Mutating a minibinder against the CcgAII protein

The target is the CcgAII protein of Enterobacterales, or possibly one domain of it: MCEYHDYEIINKYRNIFSELSKTEQSRCGCVYEMYQRNLSTAIDGYLSELTQEDKRKVIQLARAEFDYISPEEITEAIRQNQEDGYCSHGLDPNCCPLGCGDI

The starting binder has 79 residues: NKFLHQKFIDQLLKLFIRLARRIKDPELLEQVEELYDRFKKNGGKMSPEDMEEFIELMYEMAEHYPGFAKFIMEMMEKQ

A model of the two together, with the target as the first chain:
């Protein structure tokens, strides 16, 4: 049983995800939804190396402390942004640094 | 001031709409949508009362999204 192992696993990934968060913050500037999406994608890479049981616990950590959203949730958020007239990065197309609707 | 820049406030209010939908709180969503409508109707300017409401919404979003709270605090430190 892995319950006594859980504290170590959670601390390990909390430290990893904290460093990922700092990296993605510096990359994304003031665009929160890019930050959230990129961080969640980076977290997904670490989830693939875990057993199914550990994965559930680490996902709970990621959701609780790092605003994690799943690939399916990212796809739905992009769809909703398009429906509301935003670019896929969650910005007004006229204000997107990637020029999604501006130029 | 970058925090009062019309484009920055517009982007944050649009973000708040999307975040409120994910929280699934219809009263919060209505509040954000009404504030955004007033913001647009006033040509991208906020009254003191609207600014107070905007700050309250920022705290509400930070309560629901600890990563957003961290992101905003770090962004404010970079100025």
């Amino acid at each position: 049983m892995c319950e006594y192992h859980d504290y170590e696993i959670i601390n390990k990934y909390r430290n990893i995800f904290s460093e990922l968060s700092k990296t993605e913050q510096s990359r994304c500037g003031c665009v929160y939804e890019m930050y959230q999406r990129n961080l969640s994608t980076a977290i997904d890479g670490y989830l693939s190396e875990l057993t199914q049981e550990d994965k559930r616990k680490v996902i709970q950590l990621a959701r609780a402390e790092f605003d994690y959203i799943s690939p399916e949730e990212i796809t739905e958020a992009i769809r909703q942004n398009q429906e509301d007239g935003y670019c896929s990065h969650g910005l007004d197309p006229n204000c997107c640094p990637l020029g999604c609707g501006d130029i | 001031n970058k925090f009062l820049h019309q484009k920055f406030i517009d982007q944050l209010l649009k973000l708040f709409i999307r975040l409120a939908r994910r929280i699934k709180d219809p009263e919060l969503l209505e509040q954000v949508e009404e504030l955004y409508d007033r913001f647009k109707k006033n040509g991208g300017k906020m009254s003191p009362e609207d600014m107070e409401e905007f700050i309250e919404l920022m705290y509400e979003m930070a309560e629901h999204y600890p990563g957003f709270a961290k992101f905003i605090m770090e962004m404010m430190e970079k100025q």

In the starting complex, binder helix 1 lies against the target's Tyr32, Glu33 and Tyr86 and reaches Asp84 and Asp92. Binder helix 4 meets the target between Gln25 and Tyr35, and also at Asp67. All structures and binding effects here are model predictions, not experimental findings. Each mutant is made from, and compared with, the best design so far, called the incumbent.

Problem. Binder Arg18, in helix 1, forms a salt bridge with target Glu33, hydrogen-bonds to Asn81 and the Gly90 backbone, and rests against Tyr86. Binder Lys78, in helix 4, grazes target Gln25 and Ser26. After p.Arg18Gln/p.Lys78Arg, does the binder bind more or less avidly?

Solution. Less avidly, the prediction says, and no reliable arrangement of the complex emerges. Neutral glutamine cannot keep the salt bridge, a plausible cause, though the two mutations are not separated.

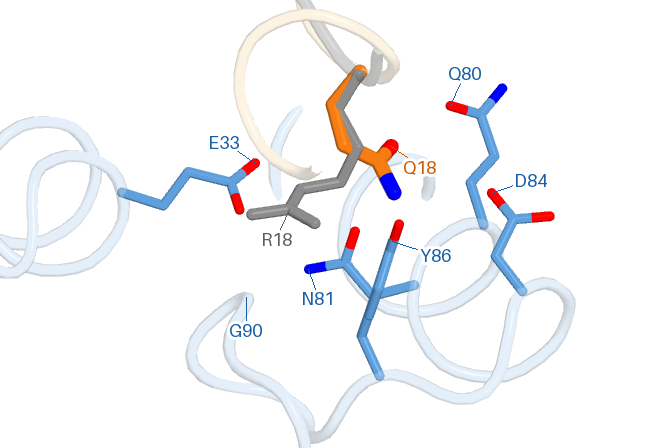
Binder p.Arg18Gln is laid onto the earlier pose, with the old side chain gray, the new one orange, and target residues including Glu33, Asn81 and Tyr86 blue. These views use one predicted model apiece and draw its polar contacts as dashes; the text goes by what most predictions agree on, which may be fewer bonds.

Problem. Binder Lys14, in helix 1, touches target Tyr86 and pairs with Asp92. Binder Gly67, in helix 4, hydrogen-bonds through its backbone to target Asp67. If we swap in p.Lys14Arg/p.Gly67Asp, does the binder hold on any differently?

Solution. Yes, it is predicted to lose much of its hold, and its placement becomes uncertain. Arginine preserves lysine's charge, so suspicion falls on the new aspartate, which target Asp67 may repel.

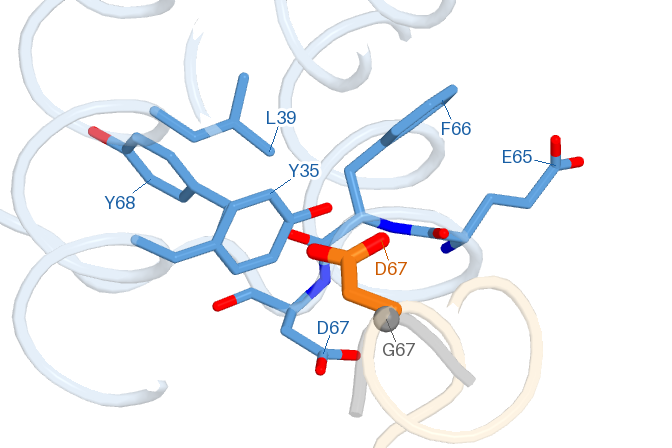
Binder p.Gly67Asp is overlaid on the earlier pose near target Tyr35, Glu65, Phe66 and Asp67.

Problem. Binder Leu57, in helix 3, has no lasting target contact, while Gly67 offers its backbone bond. How would you rate p.Leu57Ile/p.Gly67Ala as a modification?

Solution. Most likely neutral for predicted binding, so the incumbent stays. Ile57 also makes no lasting contact. Ala67 keeps the bond and nestles against target Tyr35, Phe66 and Asp67. The binder's Phe71 backbone gains a hydrogen bond to target Gln25, while its Arg22 loses one to target Gln36. Perhaps these small changes cancel.

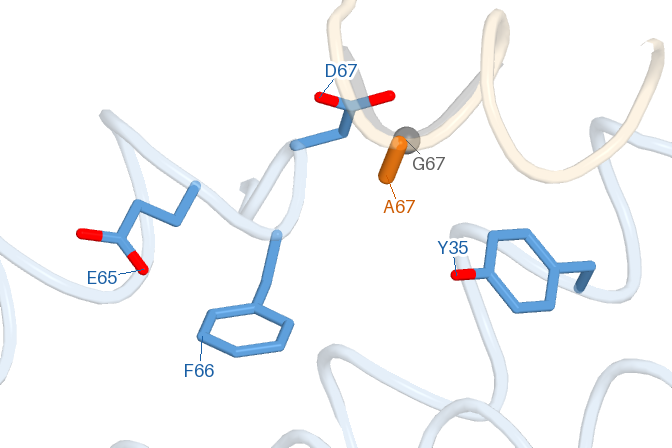
Binder p.Gly67Ala appears beside target Tyr35, Phe66 and Asp67.

Problem. In helix 1, binder Arg18 and Arg21 form salt bridges with target Glu33 and Asp84, respectively. Suppose p.Arg18Met/p.Arg21Lys is introduced. What happens to binding?

Solution. It is expected to weaken greatly, and the mutant cannot be placed with confidence. Lysine retains a positive charge whereas methionine has none, which suggests, without proving, that position 18 is the trouble.

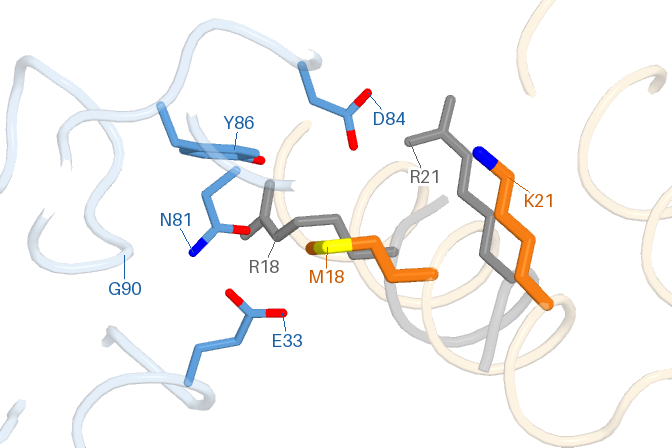
Binder p.Arg18Met/p.Arg21Lys is shown with target Glu33, Asp84 and Tyr86.

Problem. Binder Phe68, in helix 4, leans on target Tyr32 and bonds through its backbone to target Asp67. Is it true that p.Phe68Leu would impair recognition?

Solution. Not true; predicted recognition improves, and this mutant becomes the incumbent. Leu68 keeps both interactions, while binder Arg18 loses target Gly90 and binder Arg22 loses its bond to target Gln36. Leucine may fit more comfortably, but the contacts do not explain the gain.

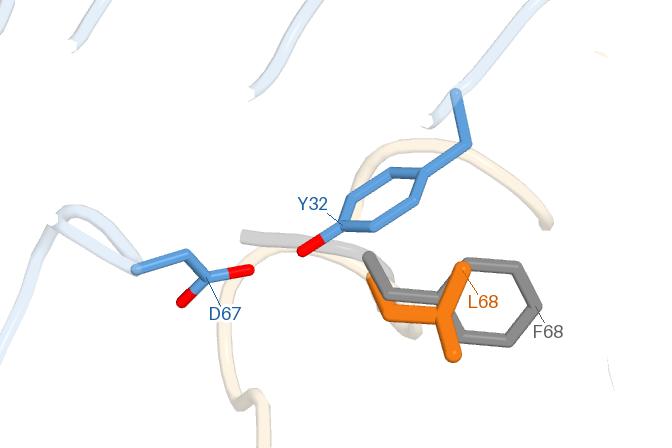
Binder p.Phe68Leu sits beside target Tyr32 and Asp67.

Problem. Binder Lys14 pairs with target Asp92, and binder Leu68 meets target Tyr32 and Asp67. Consider p.Lys14Val/p.Leu68Met: keep or toss?

Solution. Toss; computed binding worsens. Val14 trades the salt bridge for contact with target Tyr86, and Met68 keeps leucine's partners. Binder Arg18 adds contacts with target Asn81 and Gly90, and binder Phe71 a backbone bond to target Gln25. Valine's poor fit to helices or methionine's flexibility might outweigh these gains.

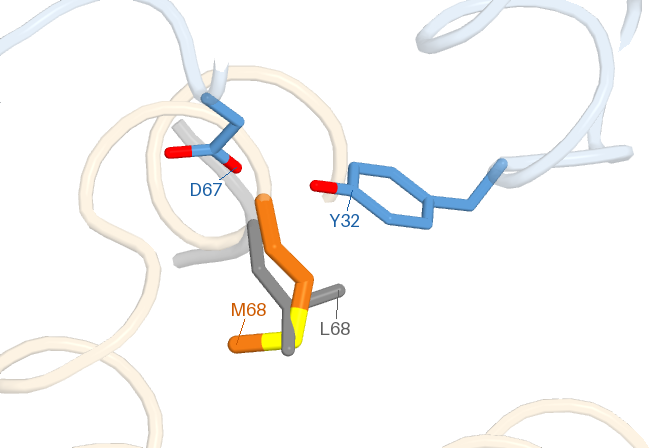
Binder p.Leu68Met is drawn with target Tyr32 and Asp67.

Problem. Binder Phe71, in helix 4, covers target Gln25, Gly29 through Tyr32, and Tyr35. A turn away, binder Gly67 bonds to target Asp67. After p.Gly67Ala/p.Phe71Pro, is binding more or less avid?

Solution. Far less avid in the prediction, with no trustworthy bound structure. Alanine was tolerated earlier, so proline is the likelier culprit: it removes the aromatic ring and can disrupt a helix.

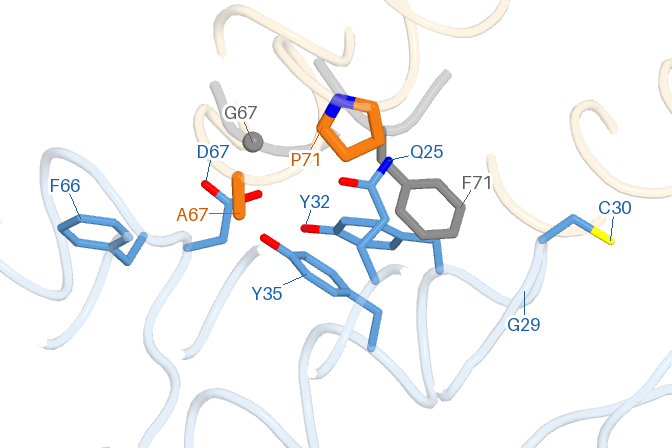
Binder p.Gly67Ala/p.Phe71Pro is superimposed on the earlier pose by target Cys30, Tyr32, Tyr35 and Asp67.

Problem. Binder Leu15, in helix 1, lies against target Tyr32 and Glu33. Binder Pro66, in helix 4, only brushes target Ala64 and Asp67. With p.Leu15Gly/p.Pro66Ile swapped in, does the hold change?

Solution. Yes, the modelled hold is much weaker, and no clear docking emerges. Glycine may leave a gap and loosen helix 1, although replacing proline could also disturb the start of helix 4.

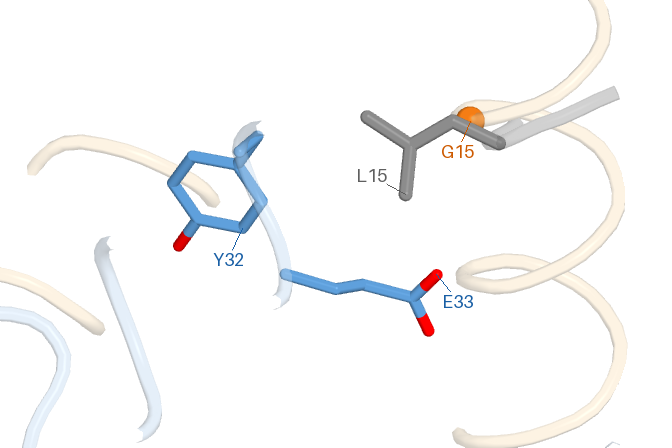
Binder p.Leu15Gly is mapped onto the earlier pose beside target Tyr32 and Glu33.

Problem. Binder Lys14 has its salt bridge to target Asp92. How does p.Lys14Gln rate?

Solution. Neutral, most likely, as predicted binding hardly moves and the incumbent remains. Gln14 hydrogen-bonds to target Tyr86 instead. The salt bridge therefore looks replaceable, and its loss alone probably does not explain the valine mutant.

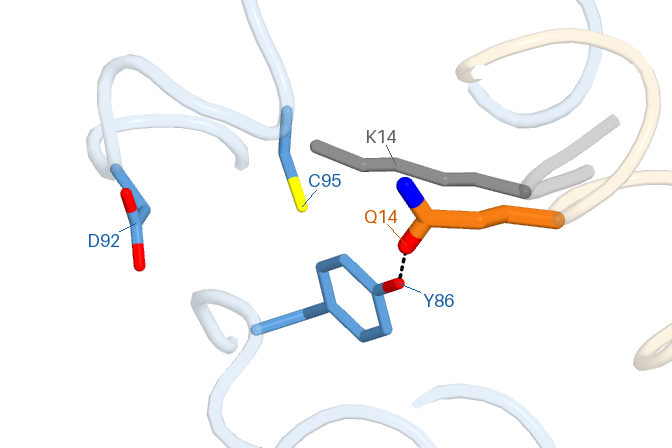
Binder p.Lys14Gln appears with target Tyr86, Asp92 and Cys95.

Problem. Binder Arg18 pairs with target Glu33 and touches Tyr86, while the binder's loop residue Tyr65 rests on target Asp67. Suppose we introduce p.Arg18Lys/p.Tyr65Ile. What happens?

Solution. Predicted binding weakens sharply, leaving the new contacts uncertain. Charge alone may not suffice at position 18, since lysine lacks arginine's reach and broad hydrogen-bonding head. Losing the tyrosine could also matter.

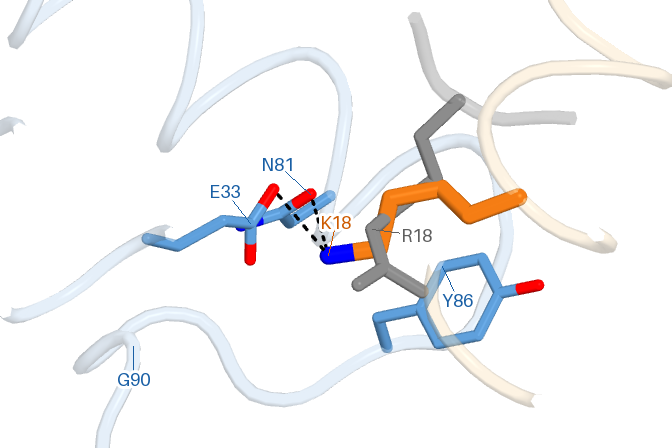
Binder p.Arg18Lys is shown among target Glu33, Asn81, Tyr86 and Gly90.

Problem. In binder helix 1, Leu12 has no persistent target contact, and Leu15 touches target Tyr32 and Glu33. Does p.Leu12His/p.Leu15Thr impair recognition?

Solution. No, recognition is predicted to improve, and both mutations enter the incumbent. His12 hydrogen-bonds to the backbone of target Tyr32. Thr15 touches and hydrogen-bonds to target Glu33, and binder Arg18 gains a bond to target Asn81. Polar partners may suit this patch better than leucines, though neither mutation can claim sole credit.

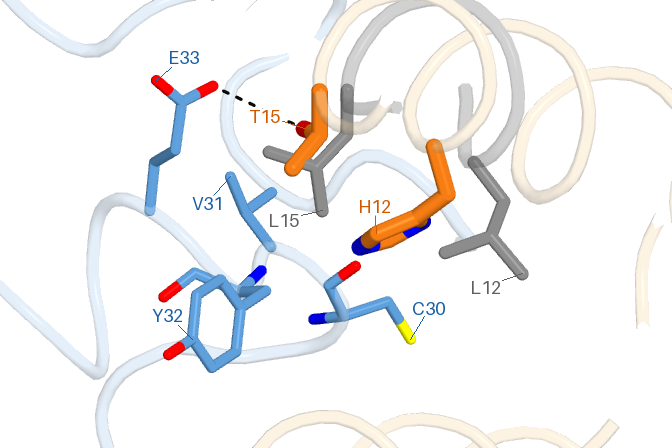
Binder p.Leu12His/p.Leu15Thr faces target Val31, Tyr32 and Glu33.

Problem. Binder Arg22, in helix 1, now just skims target Gln36, Ile69 and Ala77. Should we keep or toss p.Arg22Trp?

Solution. Either would do; computed binding is about the same, and the incumbent stands. Trp22 lies against target Glu76, Ala77 and Gln80, while binder Lys14 and Arg18 shuffle contacts, the latter losing its bond to target Asn81. Extra bulk on this largely polar edge seems to buy little.

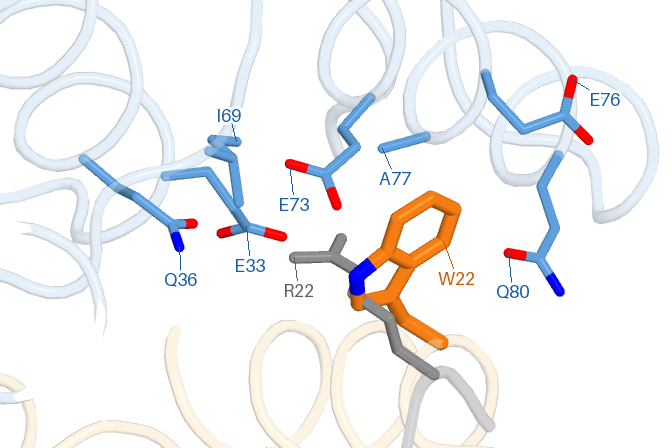
Binder p.Arg22Trp is drawn near target Gln36, Glu76, Ala77 and Gln80.

Problem. Binder Phe71 presses against target Gln25, Cys30, Val31, Tyr32 and Tyr35. After p.Phe71Lys, does the binder bind more or less avidly?

Solution. Much less avidly, according to the model. Lys71 hydrogen-bonds to target Gln25 and the Gly29 backbone, but the ring's packing is gone, and binder His12, Thr15 and Glu74 lose interactions too. Polar bonds apparently cannot replace a ring on this largely nonpolar patch.

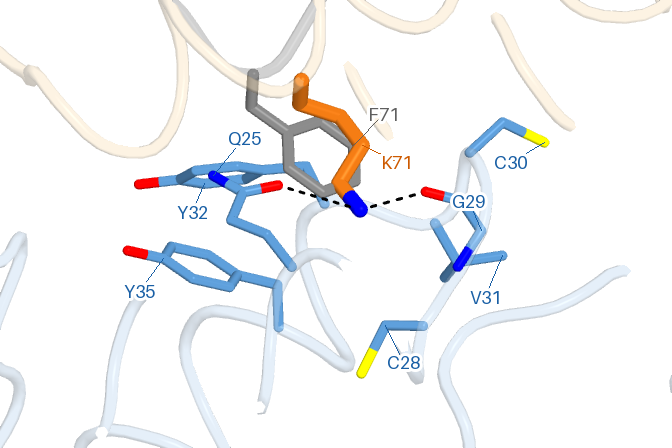
Binder p.Phe71Lys appears among target Gln25, Gly29, Cys30, Tyr32 and Tyr35.

Problem. Binder Glu74, in helix 4, hydrogen-bonds to target Gln25. If we swap in p.Glu74His, does the binder hold on differently?

Solution. Yes, its predicted hold loosens. His74 touches target Lys22 and Gln25 without that bond. Binder Pro66 and Lys70 gain contacts around target Glu65 and Phe66, while binder Thr15 loses packing against target Glu33. The missing hydrogen bond may be worth more than the additions.

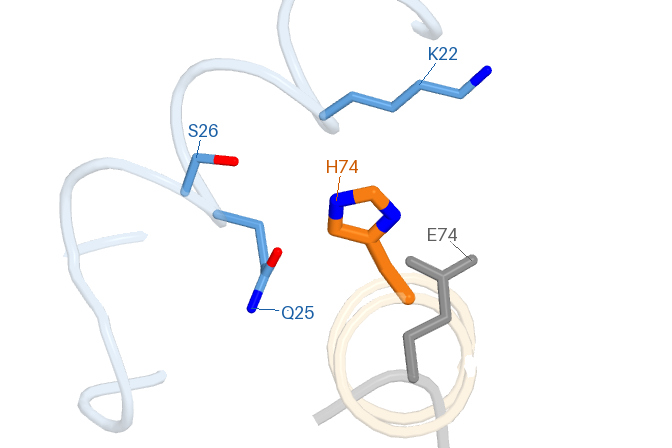
Binder p.Glu74His is shown by target Lys22 and Gln25, with the old binder laid onto the new pose.

Problem. Binder Lys14 meets target Tyr86 and Asp92, and binder Arg18 engages target Glu33, Asn81 and Gly90. How would you rate p.Lys14Ala/p.Arg18Ala?

Solution. Very harmful to predicted binding. Ala14 touches target Leu91, and Ala18 scarcely reaches target Asn81. Binder Gln11 picks up target Pro97, but binder His12 and Thr15 lose their bonds. Since position 14 can do without its charge, losing Arg18 is probably the larger cost.

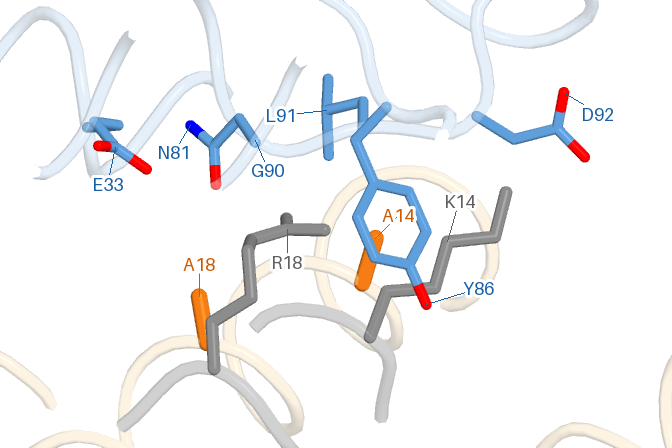
Binder p.Lys14Ala/p.Arg18Ala is drawn with target Glu33, Asn81, Leu91 and Asp92.

Problem. Binder Phe8, in helix 1, touches target Cys30, and binder Glu74 bonds to target Gln25. Suppose p.Phe8Tyr/p.Glu74Asn is introduced. What becomes of binding?

Solution. It is expected to weaken. Tyr8 still touches target Cys30, but Asn74 meets target Gln25 without a hydrogen bond. Binder His12 loses its bond as well, while binder Pro66 gains contact with target Glu65. As with histidine, the lost bond at position 74 may be responsible, though tyrosine could contribute.

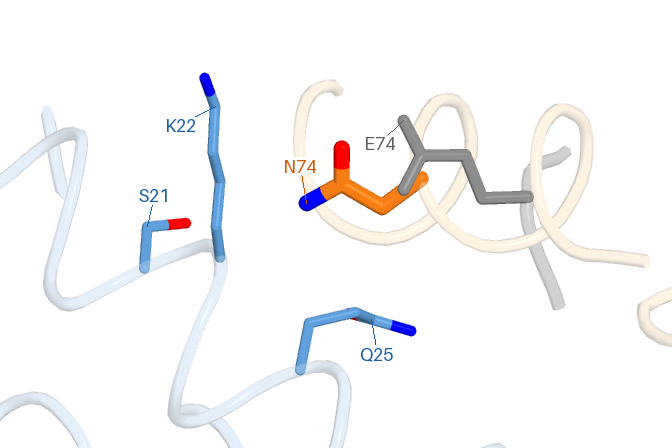
Binder p.Glu74Asn appears near target Ser21, Lys22 and Gln25, with the old binder overlaid on the new pose.

Problem. Binder Lys14 touches target Tyr86 and pairs with Asp92, while binder Gly67 bonds through its backbone to target Asp67. Would p.Lys14Gln/p.Gly67Met harm recognition?

Solution. No, predicted recognition improves greatly, and this mutant becomes the incumbent. Gln14 rests on target Tyr86, as does binder Arg18, which loses its bond to target Asn81. Met67 keeps the backbone bond and settles against target Tyr35, Phe66 and Asp67. Glutamine alone was neutral in an earlier incumbent, which points to methionine. Alanine reached the same residues without benefit, so the longer side chain may fill the space more fully.

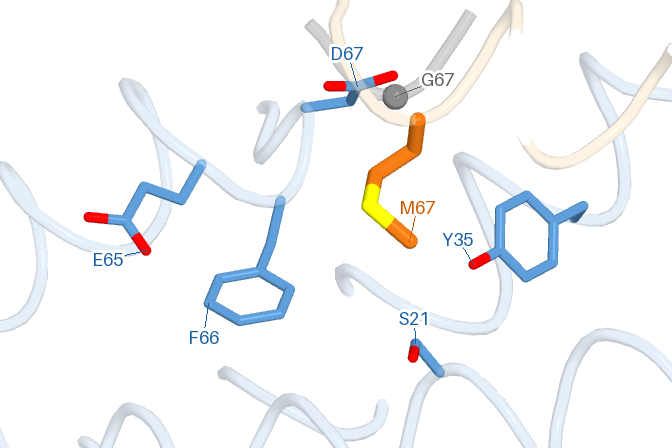
Binder p.Gly67Met sits beside target Tyr35, Phe66 and Asp67.

The best design overall carries p.Leu12His/p.Lys14Gln/p.Leu15Thr/p.Gly67Met/p.Phe68Leu and is predicted to bind far better than the start, with a confidently modelled interface: NKFLHQKFIDQHLQTFIRLARRIKDPELLEQVEELYDRFKKNGGKMSPEDMEEFIELMYEMAEHYPMLAKFIMEMMEKQ

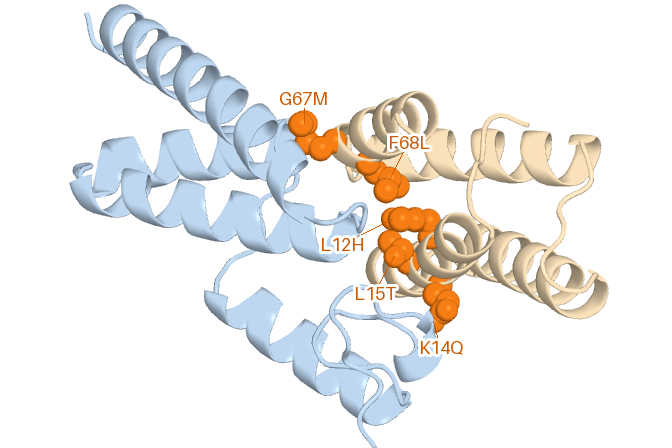
The whole final complex shows the target in pale blue and the binder in pale orange, with side chains that differ from the start as orange spheres.

What, then, does this target want? On binder helix 4, the predictions favor nonpolar side chains: an aromatic ring at 71 over target Cys30 to Tyr32 and Tyr35, methionine at 67 against target Tyr35 and Phe66, and leucine at 68 against target Tyr32. Backbone bonds to target Asp67 accompany this packing, and binder Glu74 appears useful for its bond to target Gln25.

On binder helix 1, they favor a polar network, with Arg18 and Thr15 engaging target Glu33 and His12 bonding to the target's Tyr32 backbone. Binder Arg21 retains its salt bridge to target Asp84, though its separate worth is untested. Binder position 14 accepts lysine or glutamine, and 22 accepts arginine or tryptophan.

The predictions argue against lysine at binder position 71 and histidine at 74. With less certainty, because the mutations come in pairs, they also discourage replacing Arg18, or placing glycine at 15, aspartate at 67, proline at 71 or asparagine at 74.